The target is a GIY-YIG catalytic domain-containing protein from Bacillota.

Target sequence, possibly a single domain: MELKTVKYNYCNLVSNKQDIQKFKEEISVSNIIYLFYNNSECLYIGETGTSLNDRCYKHTPKESDKPWFKEGNLIHIIKLDEKIDIIARQALESSFILAYRPKYNKKG

Starting nanobody, numbered sequentially along the chain: QVQLQESGGGLVQAGGSLRLSCAASGSISNAFFLGWYRQAPGKQRELVAAILAYGKLVYANSVKGRFTISRDNAANTVYLQMNSLKPEDTAVYYCNVYQLKNPDILLDYWGQGTQVTVSS

Predicted complex (target, then binder):
């Protein structure tokens, strides 16, 4: 089964409130793996049980303050099956990091 | 389309061993993630063991040293060797494979599960 993937190019957000609101809605999907890109360069891969919107705007430190958010222009969000737990999600994240070798991912 | 079929479950006494097999109908040699999960009644499905990219292995703390995940690419099969079984290992065990169709699309495949029952 193909997992649901949301892709969003966010480089134009500064110019329009409606685009910002749509961006926040697009990144409000829970139980996900998320990937930040600058064009074809993979910058960062993460996971969350809540949403990337929560990470970017509601948590401290905010993901939106991170170098990969500021440097990037594209986000891929992969929605995971509700049945998998945090350990499985973290293991899957690890497989992505091993395969994609993102610029900013490091232990700790 | 890959189909997964688990086998090797059954009833075993505590301290015993079982070997689970997961046969895939297509190639798993390029699989991104190969995993065994288990689910006991009323509990959340939990990861037991996985083979990640480049062959890195992951085990749940509760099974480390007792369970071994392995694969046979020629047979398109993933195994879970379960030794020193305990009653708390009783669950339905599921095989799972994640594959990348391309960088943008992740595919997941699940088997139907095989029951493992460990009596005291």
């Amino acid at each position: 089964m193909e997992l649901k993937t949301v892709k969003y190019n966010y480089c134009n957000l500064v110019s329009n409130k409606q685009d910002i609101q749509k961006f926040k809605e697009e990144i409000s999907v829970s139980n996900i793996i998320y990937l930040f890109y600058n064009n074809s360069e993979c910058l960062y891969i993460g996971e969350t049980g809540t949403s990337l919107n929560d990470r970017c705007y509601k948590h401290t430190p905010k993901e939106s303050d991170k170098p990969w958010f500021k440097e990037g222009n594209l986000i891929h969000i992969i929605k995971l099956d509700e049945k998998i737990d945090i350990i499985a999600r973290q293991a899957l994240e690890s497989s992505f990091i091993l395969a994609y070798r993102p610029k900013y991912n490091k232990k700790g | 389309q890959v189909q997964l079929q688990e086998s090797g479950g059954g009833l075993v006494q505590a301290g015993g061993s079982l070997r689970l097999s997961c046969a895939a109908s297509g190639s798993i040699s390029n699989a991104f993630f190969l995993g065994w999960y288990r689910q006991a009644p009323g509990k959340q499905r939990e990861l037991v063991a996985a083979i990640l990219a480049y062959g890195k292995l992951v085990y749940a703390n509760s099974v480390k040293g007792r369970f071994t995940i392995s694969r046979d690419n020629a047979a398109n099969t993933v195994y879970l060797q379960m030794n020193s079984l305990k009653p708390e290992d009783t669950a339905v065990y599921y095989c799972n494979v994640y594959q990348l169709k391309n960088p943008d699309i992740l595919l997941d495949y699940w088997g139907q599960g095989t029951q493992v029952t460990v009596s005291s």

All structures here are computed, so every effect on binding is a prediction rather than a measurement.

## Variant 1

With the starting nanobody as the template, what do Pro103→Trp, Ile105→Asn and Tyr109→Met do in CDR3?

Prediction: binding is reduced, and the template stays. Trp103 meets target His76 but gives up proline's backbone hydrogen bond to target Tyr100. Polar Asn105 only grazes target Glu2, where isoleucine rested, and Met109 has no lasting partner. Binder Phe32 also leaves target Leu92.

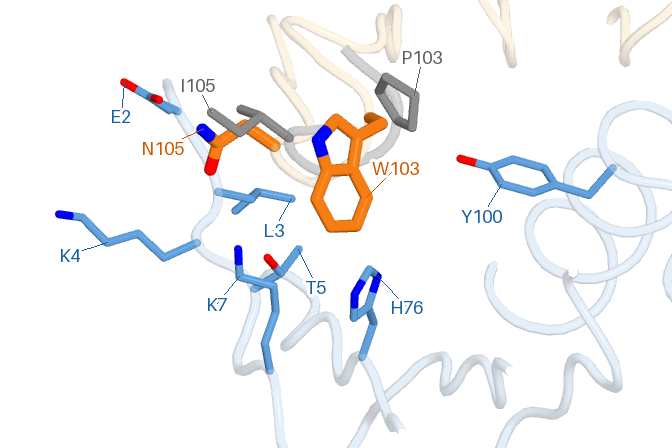
Pro103→Trp and Ile105→Asn near target Glu2, His76 and Tyr100, with old side chains gray, new ones orange and the target blue. The close-ups each come from a single predicted structure, whose polar contacts are dashed; some don't hold up in repeat predictions, and the text doesn't count them.

## Variant 2

What follows from Lys56→Met in CDR2 and Leu106→Gln in CDR3?

Prediction: binding is greatly weakened, and the nanobody docks differently. Leu106 lay against target Leu3 and Phe96 and paired backbones with Leu3; glutamine keeps none of this, perhaps because an amide suits that oily patch poorly. Residue 56 moves from target Leu98 to Ile87 and Ala88.

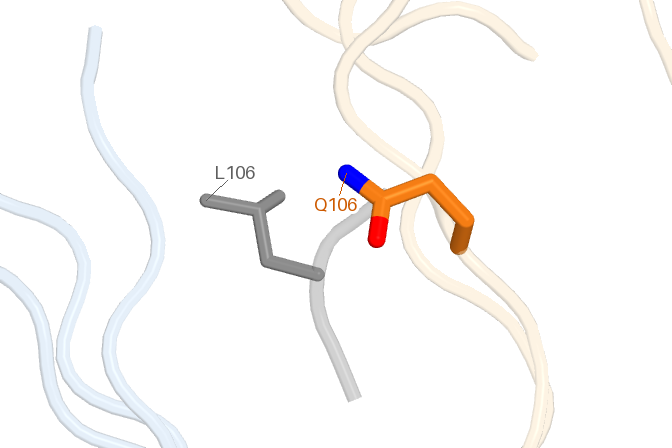
Leu106→Gln, with the template overlaid on the variant's pose.

## Variant 3

How does the template respond to Phe32→Tyr in CDR1, with Tyr98→Phe and Pro103→Phe in CDR3?

Prediction: the effect is strongly negative. Tyr32 trades target Leu92 for Tyr100, and Phe103 loses the backbone hydrogen bond to that same tyrosine. Phe98 adds target Ile84 to its neighbors Leu3 and Leu92, but the extra nonpolar contact evidently does not compensate.

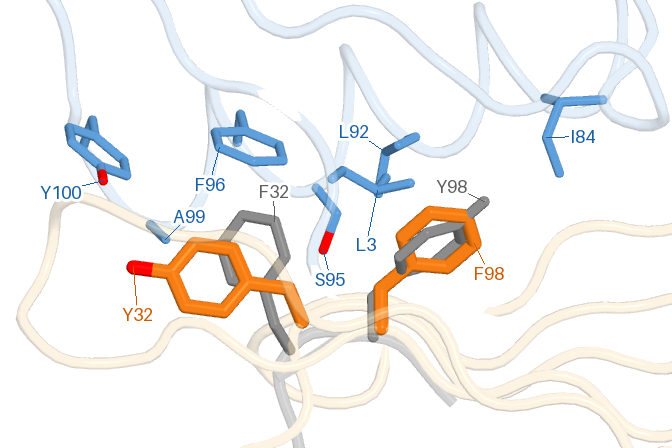
Phe32→Tyr and Tyr98→Phe beside target Ile84, Leu92, Phe96 and Tyr100.

## Variant 4

What if isoleucine replaces two rings, through Tyr54→Ile in CDR2 and Tyr98→Ile in CDR3?

Prediction: the variant is inferior by the score. Ile54 still touches target Leu98, but Ile98 exchanges target Leu3 and Leu92 for Met1. Binder Phe32, Pro103 and Asp104 lose contacts too, so the loss cannot be pinned on either edit.

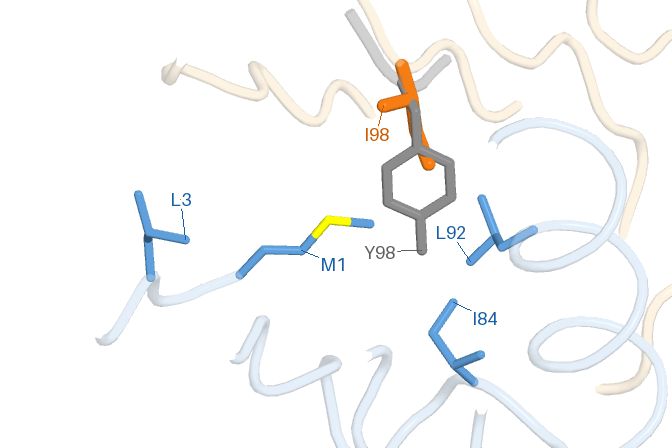
Tyr98→Ile with target Met1, Leu3, Ile84 and Leu92.

## Variant 5

How do Phe32→Leu and Phe33→Met in CDR1 fare alongside Ile105→Tyr in CDR3?

Prediction: binding is improved, and this becomes the template. Leu32 lets go of target Ala99 but keeps Leu92, Ser95 and Phe96, including the backbone hydrogen bond to Ser95. Met33 still covers target Ala91 and Leu92. Tyr105 reaches target Thr5 as well as Glu2, and binder Leu100 gains target Phe96. Aliphatic chains may fit this helix more easily than rings, though no edit is isolated.

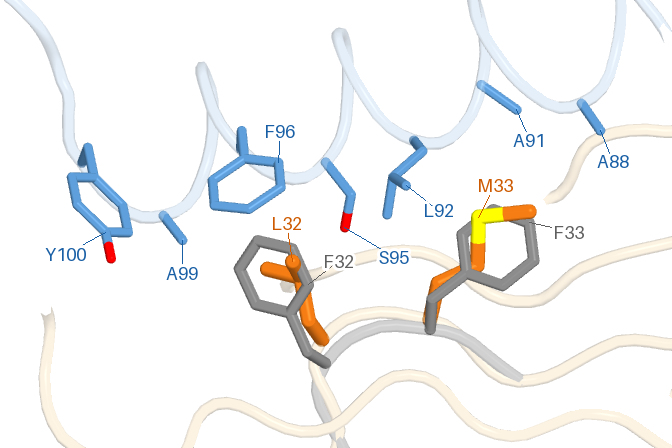
Phe32→Leu and Phe33→Met against target Ala91, Leu92, Ser95 and Phe96.

## Variant 6

On this template, what comes of Tyr98→Ile with Gln99→Phe, both in CDR3?

Prediction: the effect is positive, and both edits carry forward. Ile98 touches target Leu92 as tyrosine did, and residue 99 has no stable contact before or after. The change lies further along: binder Asp104 abandons its salt bridge with target Lys7, settles against Leu35 and hydrogen-bonds to Tyr37 and His76. The edits may reshape the loop. Ile98 also appeared in Variant 4, so context seems to matter.

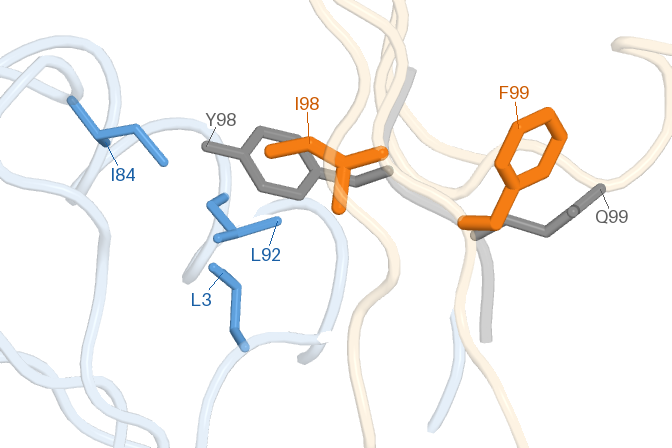
Tyr98→Ile and Gln99→Phe near target Leu3, Ile84 and Leu92.

## Variant 7

What happens with Leu52→Trp in CDR2 and Ile98→Leu in CDR3?

Prediction: the variant is far inferior, and no reliable binding arrangement emerges. In the template, Leu52 sits against target Ala91 and Ser95, and Ile98 against target Leu92. Tryptophan may be too bulky so close to the helix, but there are no trustworthy new contacts to confirm it.

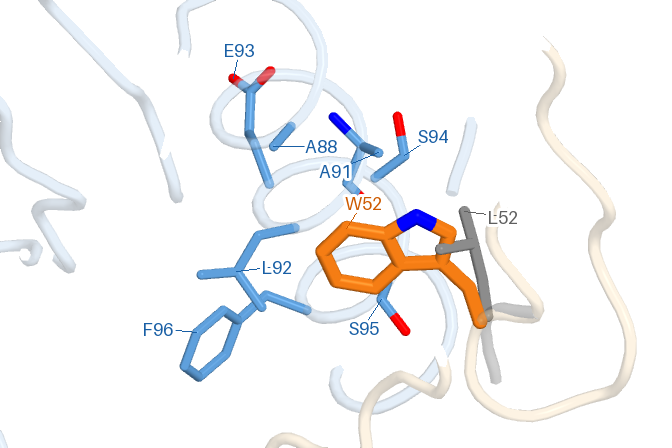
Leu52→Trp near target Ala91, Ser94 and Ser95, with the variant overlaid on the template's pose.

## Variant 8

Where do Ala53→Leu in CDR2 and Tyr105→Ile in CDR3 lead?

Prediction: binding is sharply reduced. Leu53 keeps the backbone hydrogen bond to target Ser95 and adds Leu98 and Ala99. Ile105, however, retains only target Glu2, losing Thr5 and Lys7. Binder Asp104 returns to target Lys7, leaving Leu35 and Tyr37, and binder Lys56 leaves target Leu98. These losses may outweigh the local gain.

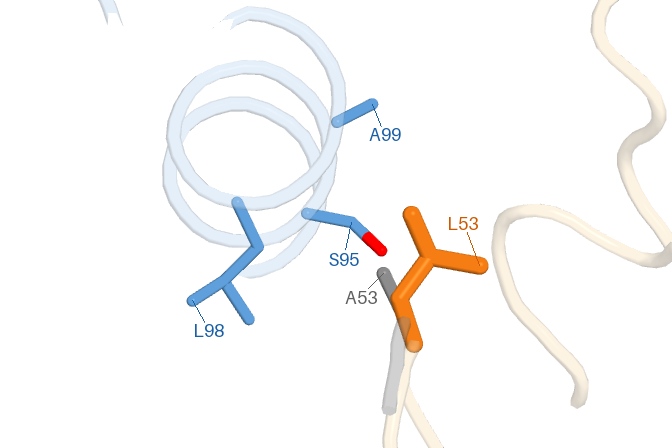
Ala53→Leu beside target Ser95, Leu98 and Ala99.

## Variant 9

What is the effect of Met33→Val in CDR1 with Pro103→Trp in CDR3?

Prediction: binding weakens markedly. Methionine spanned target Ala88, Ala91 and Leu92, whereas valine, probably too short, merely brushes Leu92 and Ser95. Trp103 gains target Tyr100, but in the framework, binder Arg45 loses target Lys83 and binder Leu47 loses its backbone hydrogen bond to target Asp85.

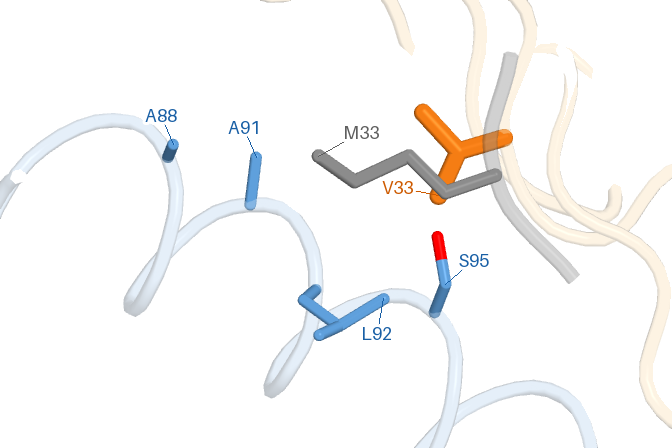
Met33→Val with target Ala88, Ala91, Leu92 and Ser95.

## Variant 10

How does CDR3 take the polar pair Pro103→Thr and Tyr105→Asp?

Prediction: the effect is negative. Thr103, like proline, makes only glancing contact. Asp105 hydrogen-bonds to target Thr5 but gives up the ring's contact with Glu2, Thr5 and Lys7. It also puts a negative charge near target Glu2, a likely cost even though binder Lys101 gains a salt bridge there.

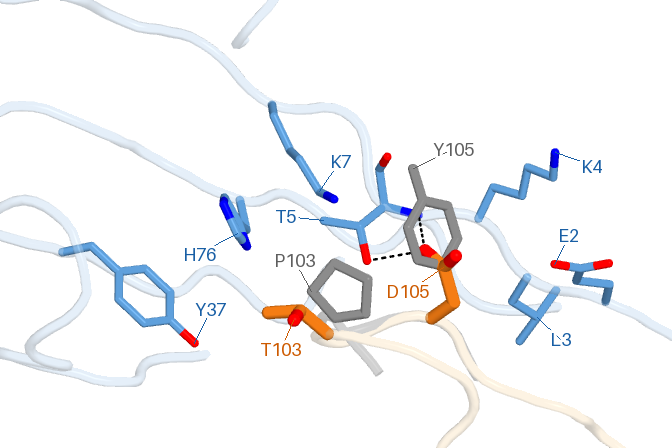
Pro103→Thr and Tyr105→Asp near target Glu2, Thr5, Lys7 and His76.

## Variant 11

And what of Pro103→Glu and Tyr105→Ile at the same positions?

Prediction: this pair is inferior to the template. Glu103 gains a backbone hydrogen bond to target Tyr100, but Ile105 again touches only target Glu2. Binder Asp104 loses target Leu35, Tyr37 and His76, suggesting that its placement depends on its neighbors.

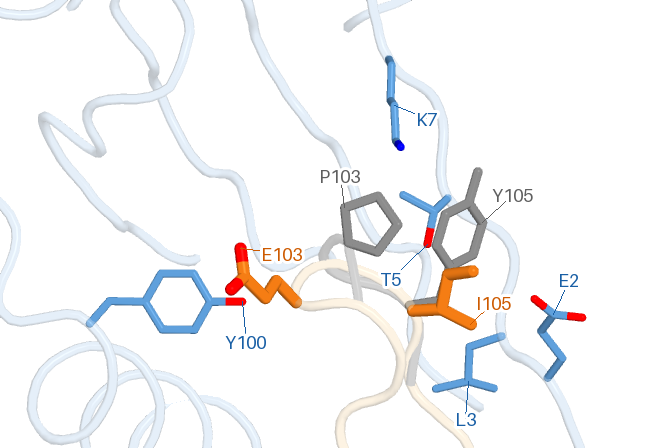
Pro103→Glu and Tyr105→Ile near target Glu2, Thr5, Lys7 and Tyr100.

## Variant 12

What do Ile98→Phe and Tyr109→Arg, at opposite ends of CDR3, bring?

Prediction: binding is reduced. Both residues gain something: Phe98 adds target Ile84 to Leu92, and Arg109 hydrogen-bonds to the backbone of target Met1, which tyrosine only skimmed. Yet binder Asp104 swaps target Leu35 and Tyr37 for Thr5 and Lys7, apparently a poorer arrangement.

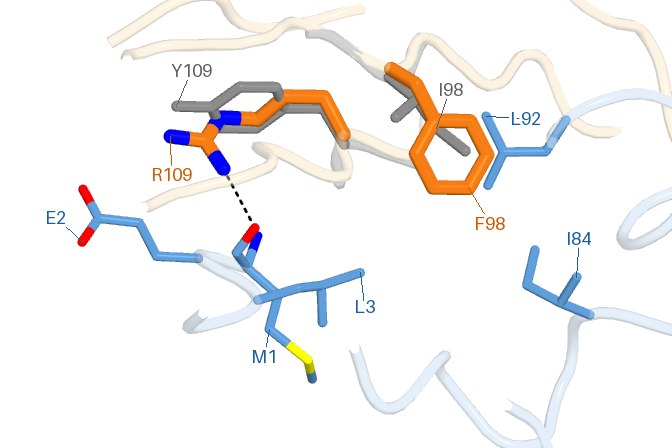
Ile98→Phe and Tyr109→Arg with target Met1, Ile84 and Leu92.

## Variant 13

How do Pro103→Gln, Leu106→Val and Tyr109→Met act together in CDR3?

Prediction: they weaken binding. Val106 keeps target Ile78 but loses Phe96 and Leu3, backbone pairing included, probably for lack of reach. Gln103 meets target Tyr100, Met109 finds no regular partner, and binder Asp104 loses hydrogen bonds to target Tyr37 and Tyr100.

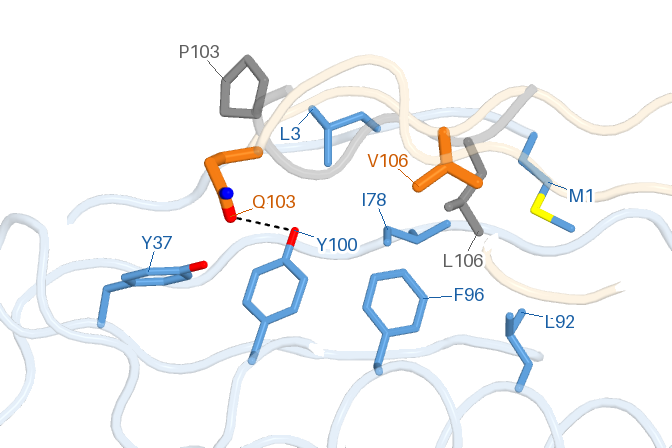
Pro103→Gln and Leu106→Val near target Leu3, Ile78, Phe96 and Tyr100.

## Variant 14

What results from Asp104→Asn and Leu107→Met in CDR3?

Prediction: the effect is large and negative. Aspartate accepted hydrogen bonds from target Tyr37, His76 and Tyr100. Asparagine, similar in size but neutral, only grazes target Leu3 and His76, which suggests the carboxylate matters. Met107 also loses leucine's contact with target Glu2, so the cost may be shared.

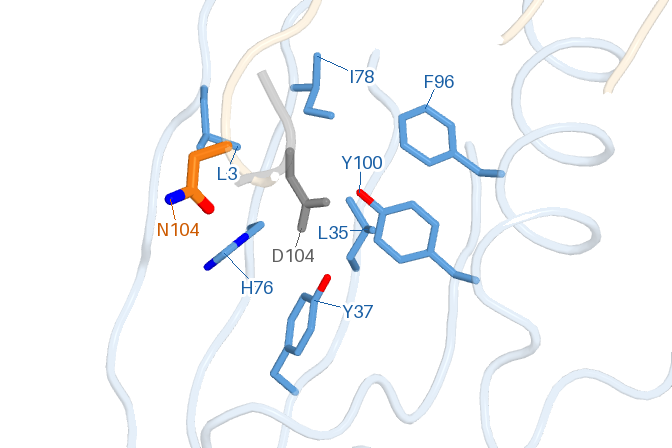
Asp104→Asn among target Leu35, Tyr37, His76 and Tyr100.

## Variant 15

What about Asp104→Ala with its CDR3 neighbor Tyr105→Asn?

Prediction: the variant is inferior by the score. Ala104 still touches target Leu35 and His76, but a methyl group cannot hydrogen-bond. Asn105 gives up target Glu2, Thr5 and Lys7 for a faint touch on Leu3. The contacts leave unclear why this costs less than Variant 14.

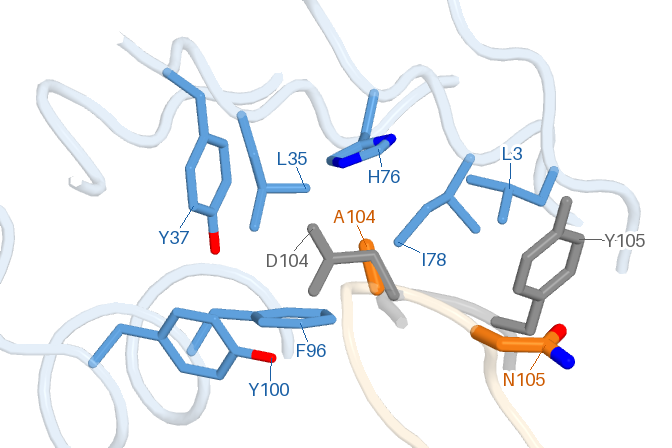
Asp104→Ala and Tyr105→Asn near target Leu3, Leu35, Tyr37 and His76.

## Variant 16

What follows from one edit per CDR: Met33→Leu, Leu52→His and Asp108→Ala?

Prediction: binding is greatly reduced. Leu33 keeps methionine's partners, but the more polar His52 holds target Ala91 without Ser95, and binder Lys56 leaves target Leu98. Ala108 removes a like charge near target Asp81 and keeps the backbone pairing with Met1, yet loses Leu3. These modest changes do not fully explain the drop.

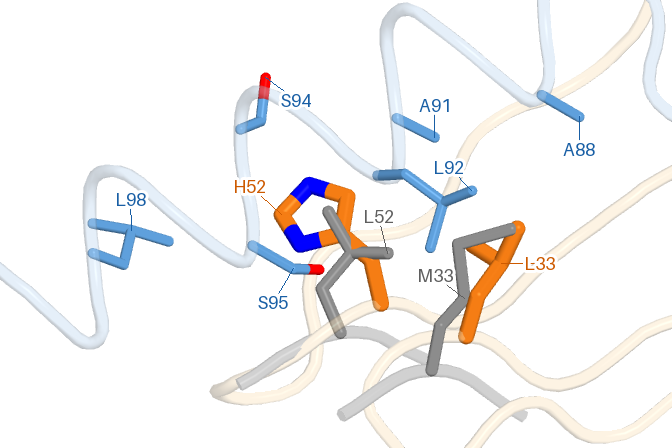
Met33→Leu and Leu52→His against target Ala88, Ala91, Leu92 and Ser95.

## Variant 17

How does Met33→Phe in CDR1 combine with Tyr105→Ile and Asp108→Ala in CDR3?

Prediction: the combination is far inferior. Phe33 keeps target Ala91 and Leu92 but not Ala88. Ile105 and Ala108 are left with marginal contacts to target Leu3 and Met1, respectively. Binder Leu100 loses target Phe96, and binder Asp104 loses target Leu35 and Tyr37, so CDR3 appears to loosen broadly.

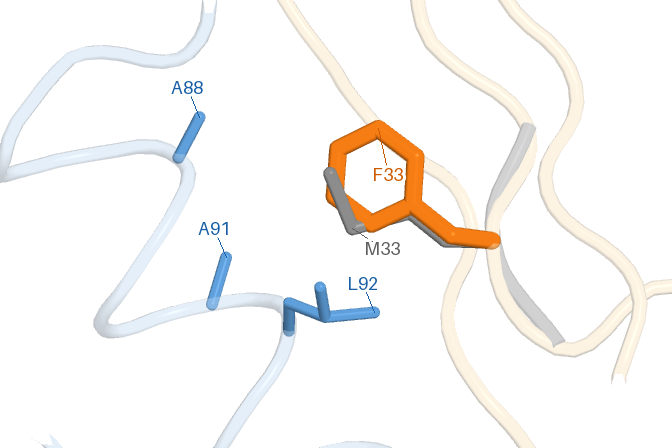
Met33→Phe beside target Ala88, Ala91 and Leu92.

## Variant 18

What is the outcome of Ala53→Val in CDR2 with Lys101→Arg in CDR3?

Prediction: binding is strengthened, and this becomes the template. Val53 preserves the backbone hydrogen bond to target Ser95 and now lies against Ser95, Leu98 and Ala99, while binder Leu52 gains target Ser94. Arg101 drops lysine's faint contact with target Glu2. Valine is the likelier contributor, though leucine reached Leu98 and Ala99 too in Variant 8, so its compact shape or the accompanying edit may matter.

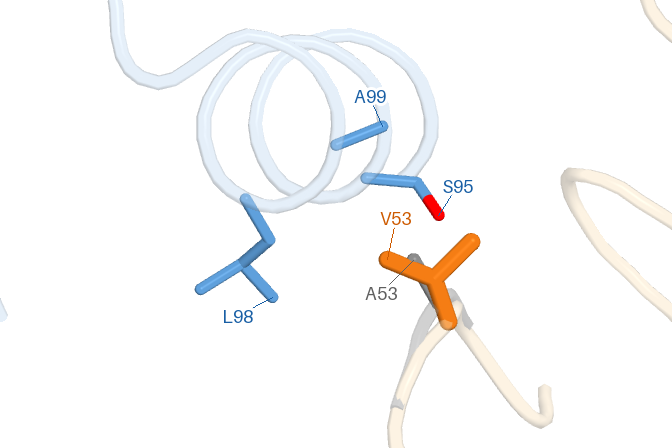
Ala53→Val beside target Ser95, Leu98 and Ala99.

## Variant 19

What happens with Tyr54→His in CDR2, plus Asp104→Ser and Leu106→Ala in CDR3?

Prediction: the effect is strongly negative. His54 still touches target Leu98, and Ser104 keeps hydrogen bonds to target Tyr37 and His76 but loses Leu35. Leu106 now paired backbones with target Met1 and covered Met1, Ile78 and Phe96; alanine scarcely reaches them, probably leaving that hydrophobic patch unfilled.

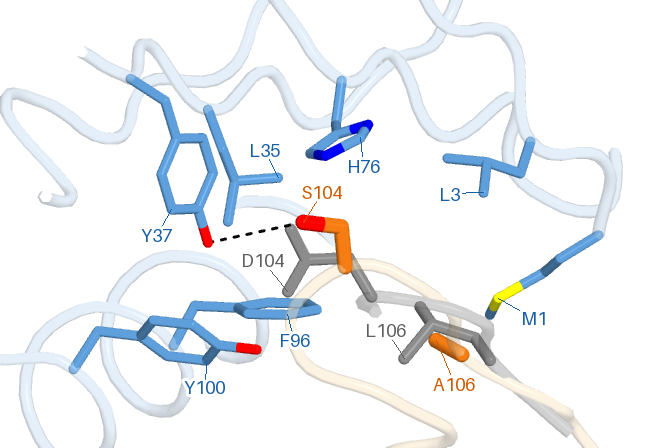
Asp104→Ser and Leu106→Ala near target Met1, Tyr37, His76 and Phe96.

## What the predictions favor

Variant 18 is the best design overall, confidently modeled and far superior to the start in predicted binding. It carries Phe32→Leu, Phe33→Met, Ala53→Val, Tyr98→Ile, Gln99→Phe, Lys101→Arg and Ile105→Tyr.

Final sequence: QVQLQESGGGLVQAGGSLRLSCAASGSISNALMLGWYRQAPGKQRELVAAILVYGKLVYANSVKGRFTISRDNAANTVYLQMNSLKPEDTAVYYCNVIFLRNPDYLLDYWGQGTQVTVSS

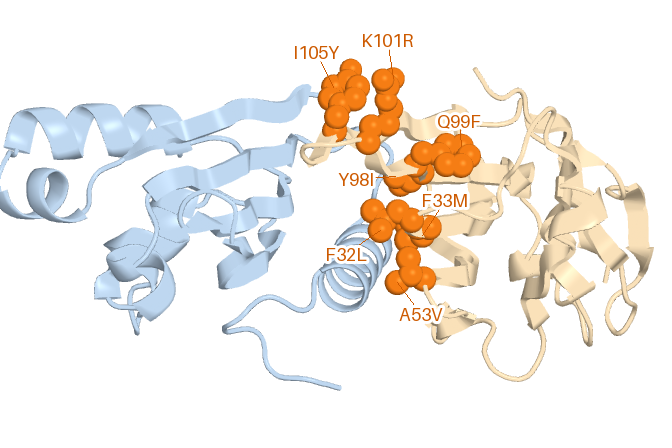
The final complex, with the target pale blue, the binder pale orange and side chains that differ from the start as orange spheres.

Along the target helix from Ile87 to Tyr100, the predictions favor medium-sized nonpolar side chains: binder Leu32, Met33, Leu52, Val53 and Ile98, with backbone hydrogen bonds from 32 and 53 to target Ser95. On the neighboring strands, they favor binder Leu106 against target Ile78 and Phe96, a tyrosine at 105, and Asp104 hydrogen-bonded to target Tyr37, His76 and Tyr100.

They disfavor a ring at binder position 52, a short chain at 33, a smaller or polar residue at 106, and replacing Pro103, Asp104 or Tyr105. Because edits always came in groups, these preferences remain inferences. The recurring pattern is that a new local contact does not pay off in the predictions when binder Asp104 is pulled from its site.